# Substitutions in a minibinder against ASA_3207

The target is the nucleotide-binding protein ASA_3207 from Aeromonas salmonicida: MPSFDIVSEVKMNEVLNAVDNANRELATRFDFRGVEASFELNKEEVKLEADADFQLKQMVEILRAALLKRNIENSSMDVGDSVHSGKRFHLNVKFKQGIEKEIAKKLVKLIKDSKIKVQVAIQGDEVRVTGKKRDDLQEAMALVRGAELGQPMQFQNFRD

The starting design is a 77-residue minibinder: NLSEKEKKEIMKKLVKLGKYLLKEVEDEEDRKELIEYFKKYVKEGDIEKFVAFLFSIAIFAGISEEKYEEMLKEALQ

This is the structural model for those sequences.
């Protein structure tokens, strides 16, 4: 039977590129002159460090813009709280990899409530949609694209 | 090579500009935070650091870089 998978993936090589670009912008910004500030990617987290909370707020916006240029949507980000340590401030930005359990449940409920003639199953951190007709699969995709579930969704593994 | 008298006079002009810029920050939480750093930086007395900080306030206030540069130039006349 025709099927596809719903996934939520963040390409960490693109995050690295965005972080490099954000650091380059930071180095040229007049408002950061004389400020020790940086972005650092460690595994799947970006650490932001600066001399003040307000600087971290501005750095988050720099990072958001750099990520968007790399087609990484804002909803994939989880911006942590500012932490004051000595004379320095930092926060961590995490990225949502795979569909979170609660969001997967909402996705299944959304599709089931639509009464589109498809079967939907949670498979680890992905959701599989199976149906007899391609039109029904297309309708399910449109439904999911129109929903704001709190993570970006991608469709892949199309099978006949 | 600025004298202590010249540094004090420049700082007074910058403080006046900073007070204006702070009033233009619409978000109350942002303004409160910036005021606390404003007091700290005025006490420190580092002119270059304070000018950079004033630009940060201007950004929070939605004031363009071009407009900020004009305001800074006018304030230091």
């Amino acid at each position: 039977m025709p099927s596809f998978d719903i996934v939520s993936e963040v390409k960490m090589n693109e995050v690295l590129n965005a972080v490099d670009n954000a650091n380059r912008e930071l180095a040229t910004r007049f408002d950061f002159r004389g400020v020790e500030a940086s972005f650092e990617l460690n595994k799947e987290e970006v650490k932001l460090e600066a001399d003040a909370d307000f600087q971290l707020k501005q750095m988050v916006e720099i990072l958001r813009a750099a990520l968007l240029k790399r087609n990484i949507e804002n909803s994939s980000m989880d911006v942590g709280d500012s932490v004051h340590s000595g004379k320095r401030f930092h926060l961590n930005v995490k990225f949502k990899q795979g569909i979170e359990k609660e969001i997967a449940k909402k996705l299944v409920k959304l599709i089931k409530d639509s009464k589109i003639k498809v079967q939907v199953a949670i498979q680890g951190d992905e959701v599989r949609v199976t149906g007899k007709k391609r039109d029904d699969l297309q309708e399910a995709m449109a439904l999911v694209r129109g929903a704001e579930l709190g993570q970006p969704m991608q469709f892949q593994n199309f099978r006949d | 090579n600025l004298s202590e008298k010249e540094k004090k006079e420049i700082m007074k002009k910058l403080v006046k500009l900073g007070k204006y810029l702070l009033k233009e920050v619409e978000d109350e939480e942002d303004r409160k935070e910036l005021i606390e750093y404003f007091k700290k930086y005025v006490k420190e007395g580092d002119i270059e650091k304070f000018v950079a900080f004033l630009f940060s306030i201007a950004i929070f206030a939605g004031i363009s870089e071009e407009k900020y540069e004009e305001m800074l130039k006018e304030a230091l006349q």

The target site combines loop residues R29, F30, D31, R33 and A52, helical residues D53, F54, K57, Q58 and E61, and strand residue F89. The binder meets it with helices 2 and 3. All structures and binding effects here are computed, not measured. Each step is compared with the current lead, initially the starting design.

## A52→P

Does A52→P give the target a stronger partner than the current lead?

Prediction: Yes, a stronger one. Binder A52, in helix 3, only grazes target F30, D31 and R33, whereas proline rests against F30. Its compact nonpolar ring probably suits that aromatic surface. P52 is carried forward.

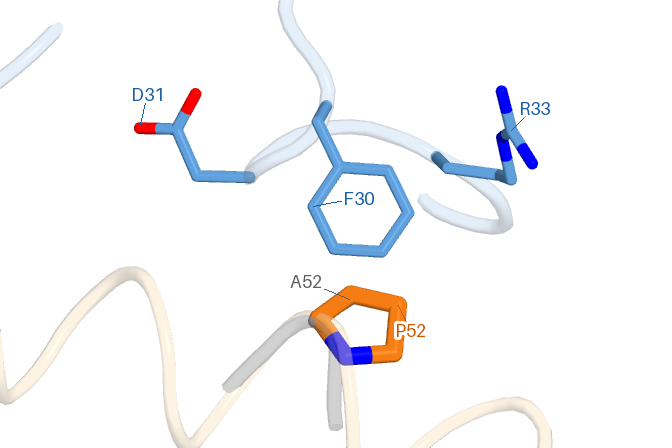
A52→P beside target F30, D31 and R33, with the old side chain gray, the new one orange and target residues blue. Only one of the repeated predictions is pictured each time, with dashes for its possible hydrogen bonds; the text follows the consensus of the predictions, so the two can differ.

## E33→F

Is the E33→F variant better, worse or the same at binding?

Prediction: Much worse. In helix 2, binder E33 forms a salt bridge with target K57, hydrogen-bonds to the F54 backbone and lies against F54 and the like-charged D53. With phenylalanine, no reliable complex emerges. A bulky nonpolar ring probably fits this charged patch poorly.

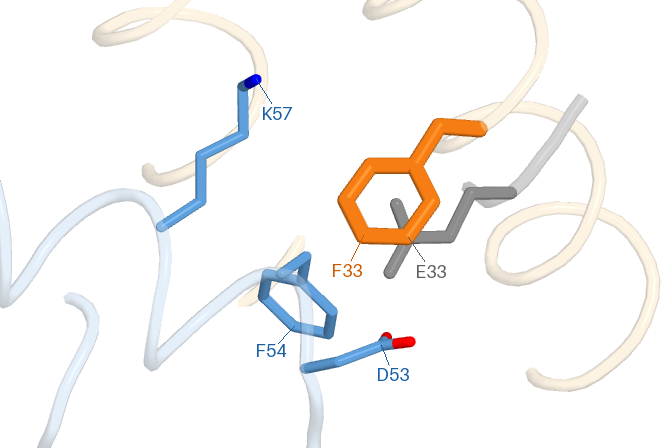
E33→F with target D53, F54 and K57.

## Y37→F

How would you describe the impact of Y37→F on binding?

Prediction: Negative, most likely. Binder Y37, in helix 2, contacts target A52 and F54 and hydrogen-bonds to the D53 backbone. Phenylalanine leaves the binding mode uncertain. Only the hydroxyl is removed, which suggests that its hydrogen bond matters.

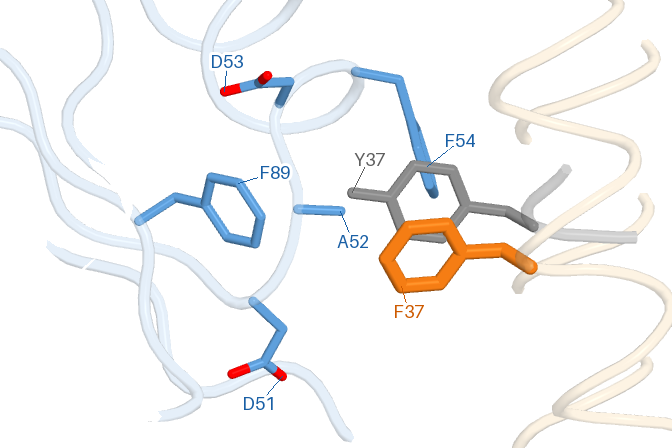
Y37→F near target A52, D53, F54 and F89.

## Y37→E

True or false: with Y37→E, the binder no longer binds as well as the current lead.

Prediction: True, it binds far less well. The variant has no dependable placement. Glutamate gives up both the hydroxyl and the ring that meets target A52 and F54, and its charge may be unwelcome near target D53.

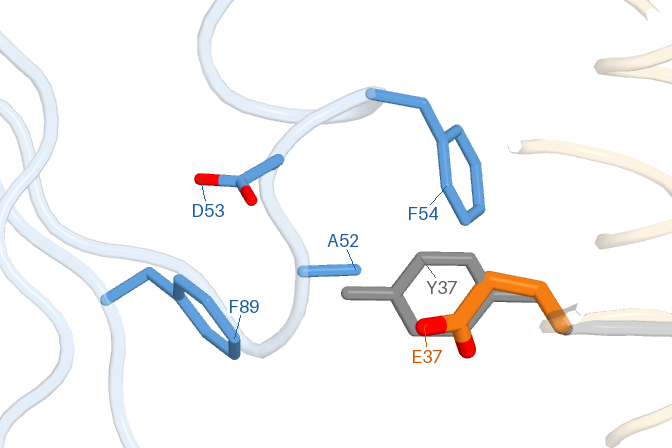
Y37→E laid onto the earlier pose, with target A52, D53, F54 and F89.

## I59→L/F60→M

Tighter or looser binding after I59→L/F60→M?

Prediction: Looser. Both helix 3 positions keep their partners: target D31 for binder residue 59, and target F54 and Q58 for residue 60. Flexible methionine may fit less snugly than a flat ring, but the two substitutions cannot be separated here.

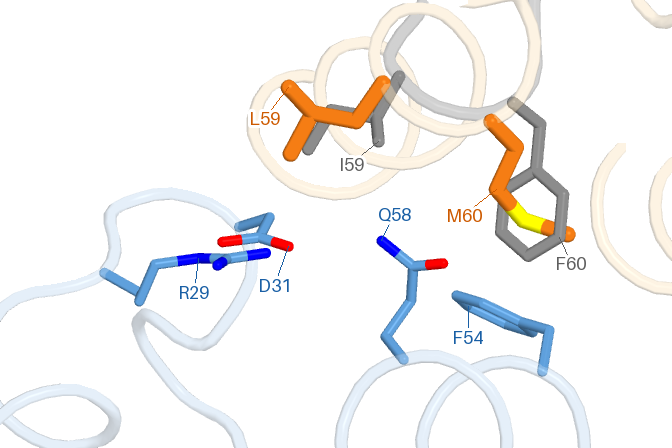
I59→L/F60→M with target R29, D31, F54 and Q58.

## F55→Y

Does F55→Y make the binder a stronger partner?

Prediction: No, an equivalent one. Either ring at this helix 3 position lies against target F30 and D31. The added hydroxyl appears to be accommodated without benefit, and the lead keeps F55.

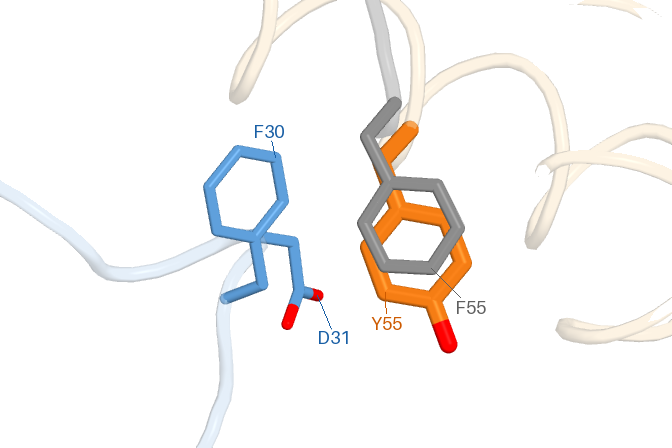
F55→Y beside target F30 and D31.

## F60→V

Is binding better, worse or the same with F60→V?

Prediction: Worse. Binder F60 rests on target F54 and Q58, while the valine variant cannot be placed with confidence. Valine is probably too short to cover that surface, and its branching is less favorable in a helix.

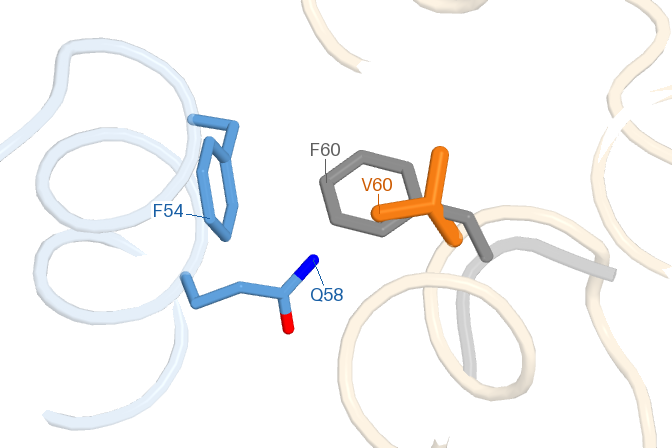
F60→V beside target F54 and Q58.

## F55→H

What impact does F55→H have on binding?

Prediction: Negligible, most likely. Histidine preserves the contacts with target F30 and D31. Together with the tyrosine result, this suggests that a flat ring serves here across a range of polarity. F55 stays.

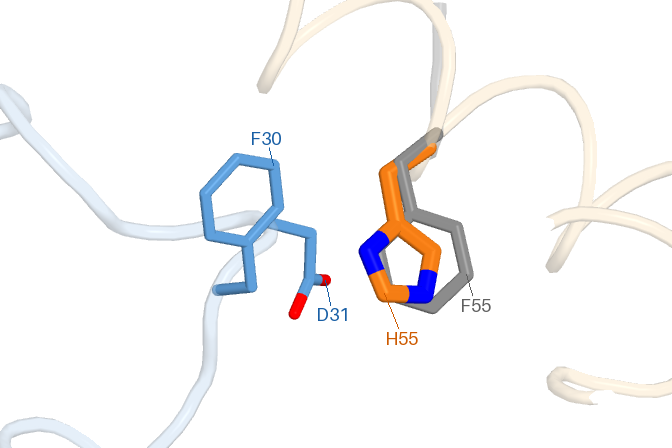
F55→H beside target F30 and D31.

## Y41→E/F53→Q

True or false: Y41→E/F53→Q weakens binding relative to the current lead.

Prediction: True, and by a wide margin. In the lead, binder F53 in helix 3 touches target F54, while Y41 in helix 2 has no lasting target contact. The variant's position is unresolved. Making both aromatics polar may harm the interface or the binder's own core, and neither substitution can be singled out.

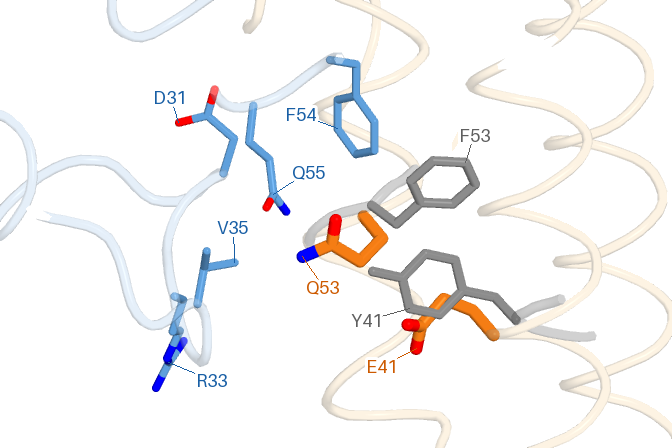
Y41→E/F53→Q near target D31, R33, F54 and Q55.

## V51→I

Does V51→I tighten or loosen binding?

Prediction: Neither, really. Valine and isoleucine at this helix 3 position both meet target F30. The extra carbon seems to add little to an existing hydrophobic contact, so V51 remains.

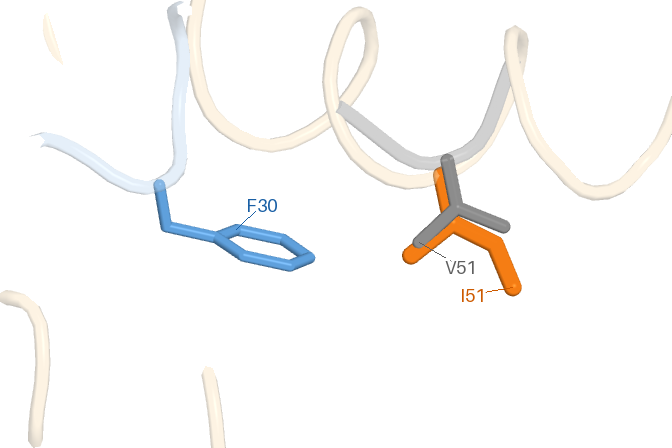
V51→I beside target F30.

## S56→H

Would the target find a stronger partner in the S56→H variant?

Prediction: No, a much weaker one. Binder S56, in helix 3, sits against target F54. Histidine yields no trustworthy arrangement of the two proteins, plausibly because its ring crowds a space suited to serine.

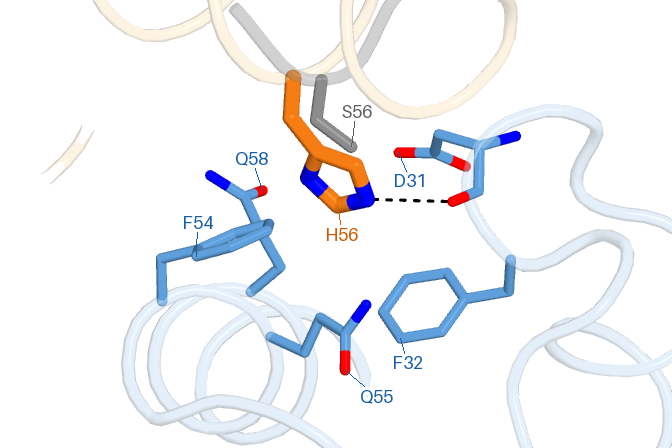
S56→H near target D31, F54 and Q58.

## S56→E/I59→W

Is the S56→E/I59→W variant better, worse or the same as the current lead?

Prediction: Far worse. In the lead, binder S56 contacts target F54 and I59 contacts target D31, but the variant has no clear binding mode. Crowding at 56 would agree with the histidine result, although this step alone cannot assign the loss.

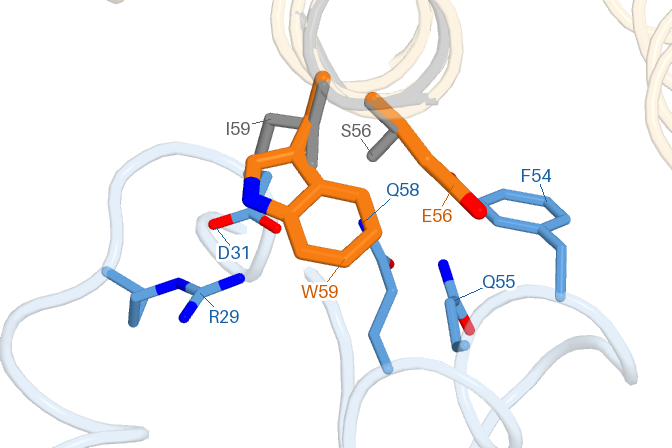
S56→E/I59→W laid onto the earlier pose, with target D31, F54 and Q58.

## P52→S/S56→Y

How does P52→S/S56→Y affect binding?

Prediction: Very negatively, most likely. The pair removes the proline that meets target F30 and puts a large ring where serine meets target F54. No convincing complex results. Lost packing, crowding or both could be responsible.

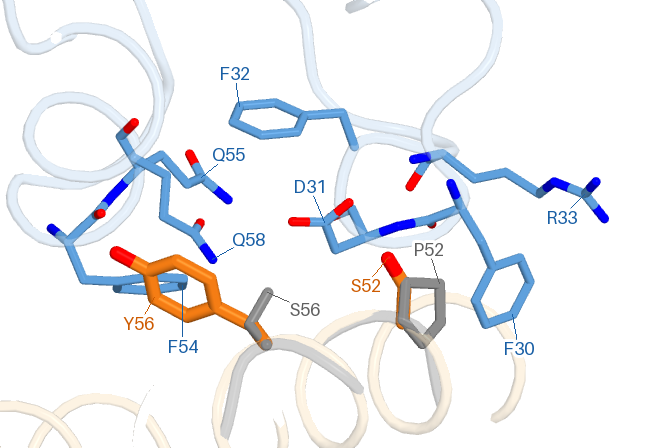
P52→S/S56→Y laid onto the earlier pose, with target F30, D31, F54 and Q58.

## Y68→R

True or false: with Y68→R, the binder no longer binds as well as the current lead.

Prediction: False; it binds far better now. Neither tyrosine nor arginine at this helix 4 position holds a steady target contact, so contacts do not explain the gain. An effect on the binder's fold or overall charge is possible. R68 joins P52 in the lead.

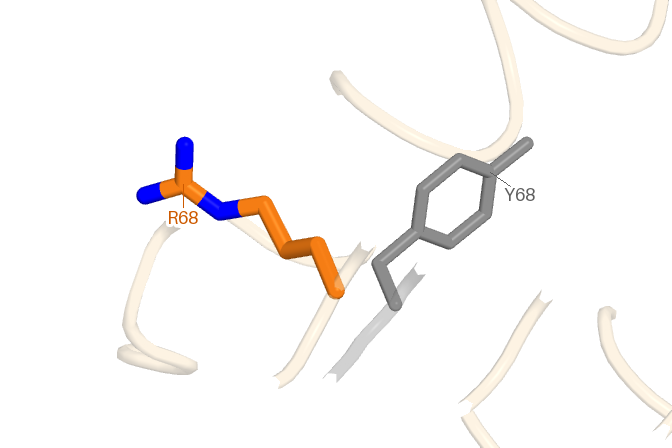
Y68→R, with no target residue close enough to be drawn.

## S56→P

Is binding tighter or looser after S56→P?

Prediction: Much looser. Replacing the serine beside target F54 leaves the complex ill-defined. Proline is compact but lacks both the hydroxyl and the backbone NH, and it may distort helix 3 here even though it suits position 52.

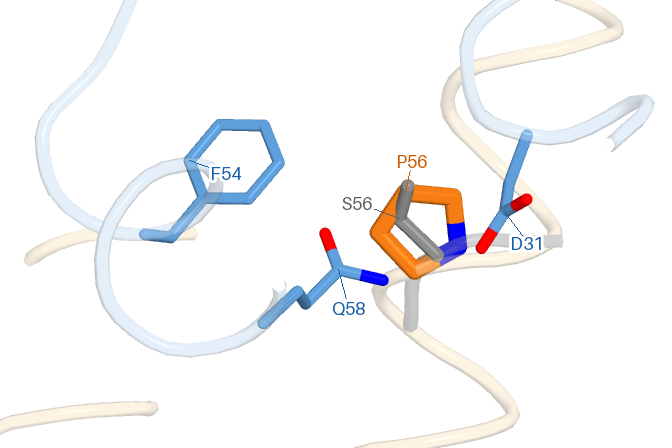
S56→P near target D31, F54 and Q58.

## I59→W/E65→I

Does I59→W/E65→I give the target a stronger partner?

Prediction: Yes, a stronger one. Binder I59 touches target D31, whereas tryptophan lies against target Q58 and E61, and binder S56 gains a hydrogen bond to Q58. Position 65, in helix 4, makes no persistent target contact before or after.

The broad indole may help by covering those long side chains, but neither substitution is tested alone. Its fit here makes S56→E the likelier cause of the earlier S56→E/I59→W loss. Both W59 and I65 are carried forward.

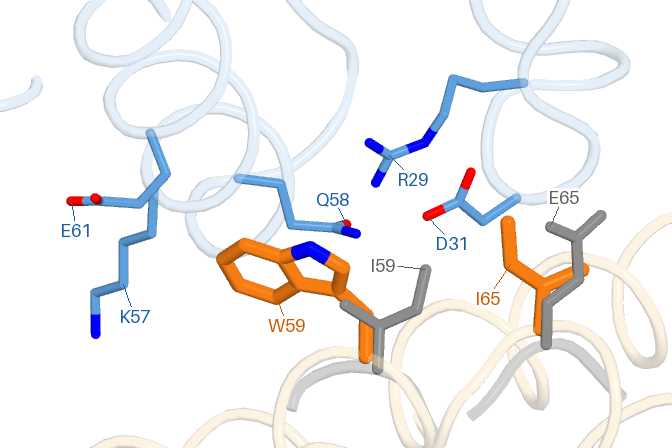
I59→W/E65→I with target D31, K57, Q58 and E61.

## E33→D

Better, worse or the same binding with E33→D?

Prediction: About the same. The shorter aspartate stays near target D53 but loses the K57 salt bridge, the F54 backbone hydrogen bond and the packing on D53 and F54. Those contacts therefore appear dispensable, and phenylalanine's loss more likely reflects its bulk or lack of charge. E33 is retained.

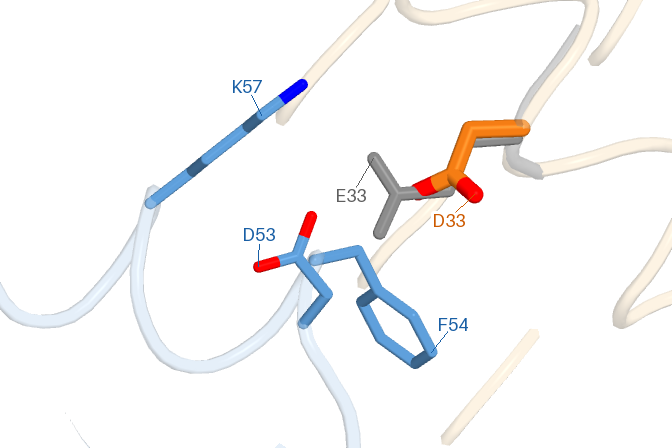
E33→D with target D53, F54 and K57.

## The final design

The best design carries A52→P/I59→W/E65→I/Y68→R. It has a confidently modelled interface and is predicted to bind far better than the start.

Its sequence is: NLSEKEKKEIMKKLVKLGKYLLKEVEDEEDRKELIEYFKKYVKEGDIEKFVPFLFSIAWFAGISIEKREEMLKEALQ

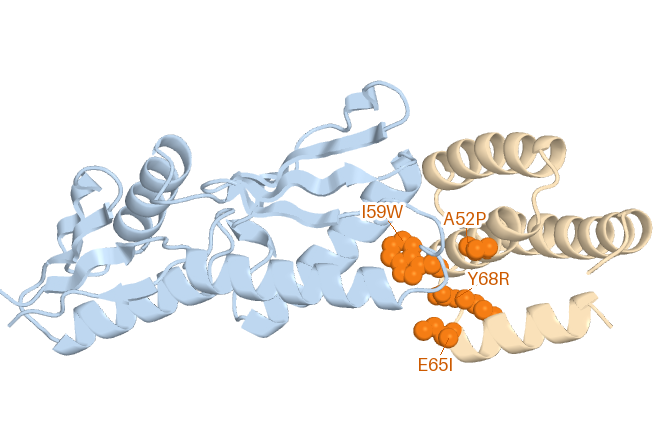
The final complex, with the target pale blue, the binder pale orange and side chains that differ from the start as orange spheres.

## What this target wants

The predictions favor a binder that surrounds target F54, here with L34, Y37, F53, S56 and F60. They prefer tyrosine with its hydroxyl at 37, a large aromatic at 60 and a small serine at 56. Bulky residues or proline at 56, glutamate at 37 and making 41 and 53 polar together are best avoided.

Against target F30 and D31, proline is favored at binder position 52, while 51 accepts valine or isoleucine and 55 accepts phenylalanine, tyrosine or histidine. Near target K57, binder D30 supplies a salt bridge, and position 33 takes either acid but not phenylalanine. Tryptophan at 59, facing target Q58 and E61, is favored in combination with I65. Arginine at 68 brings a large predicted gain without any steady contact with the target.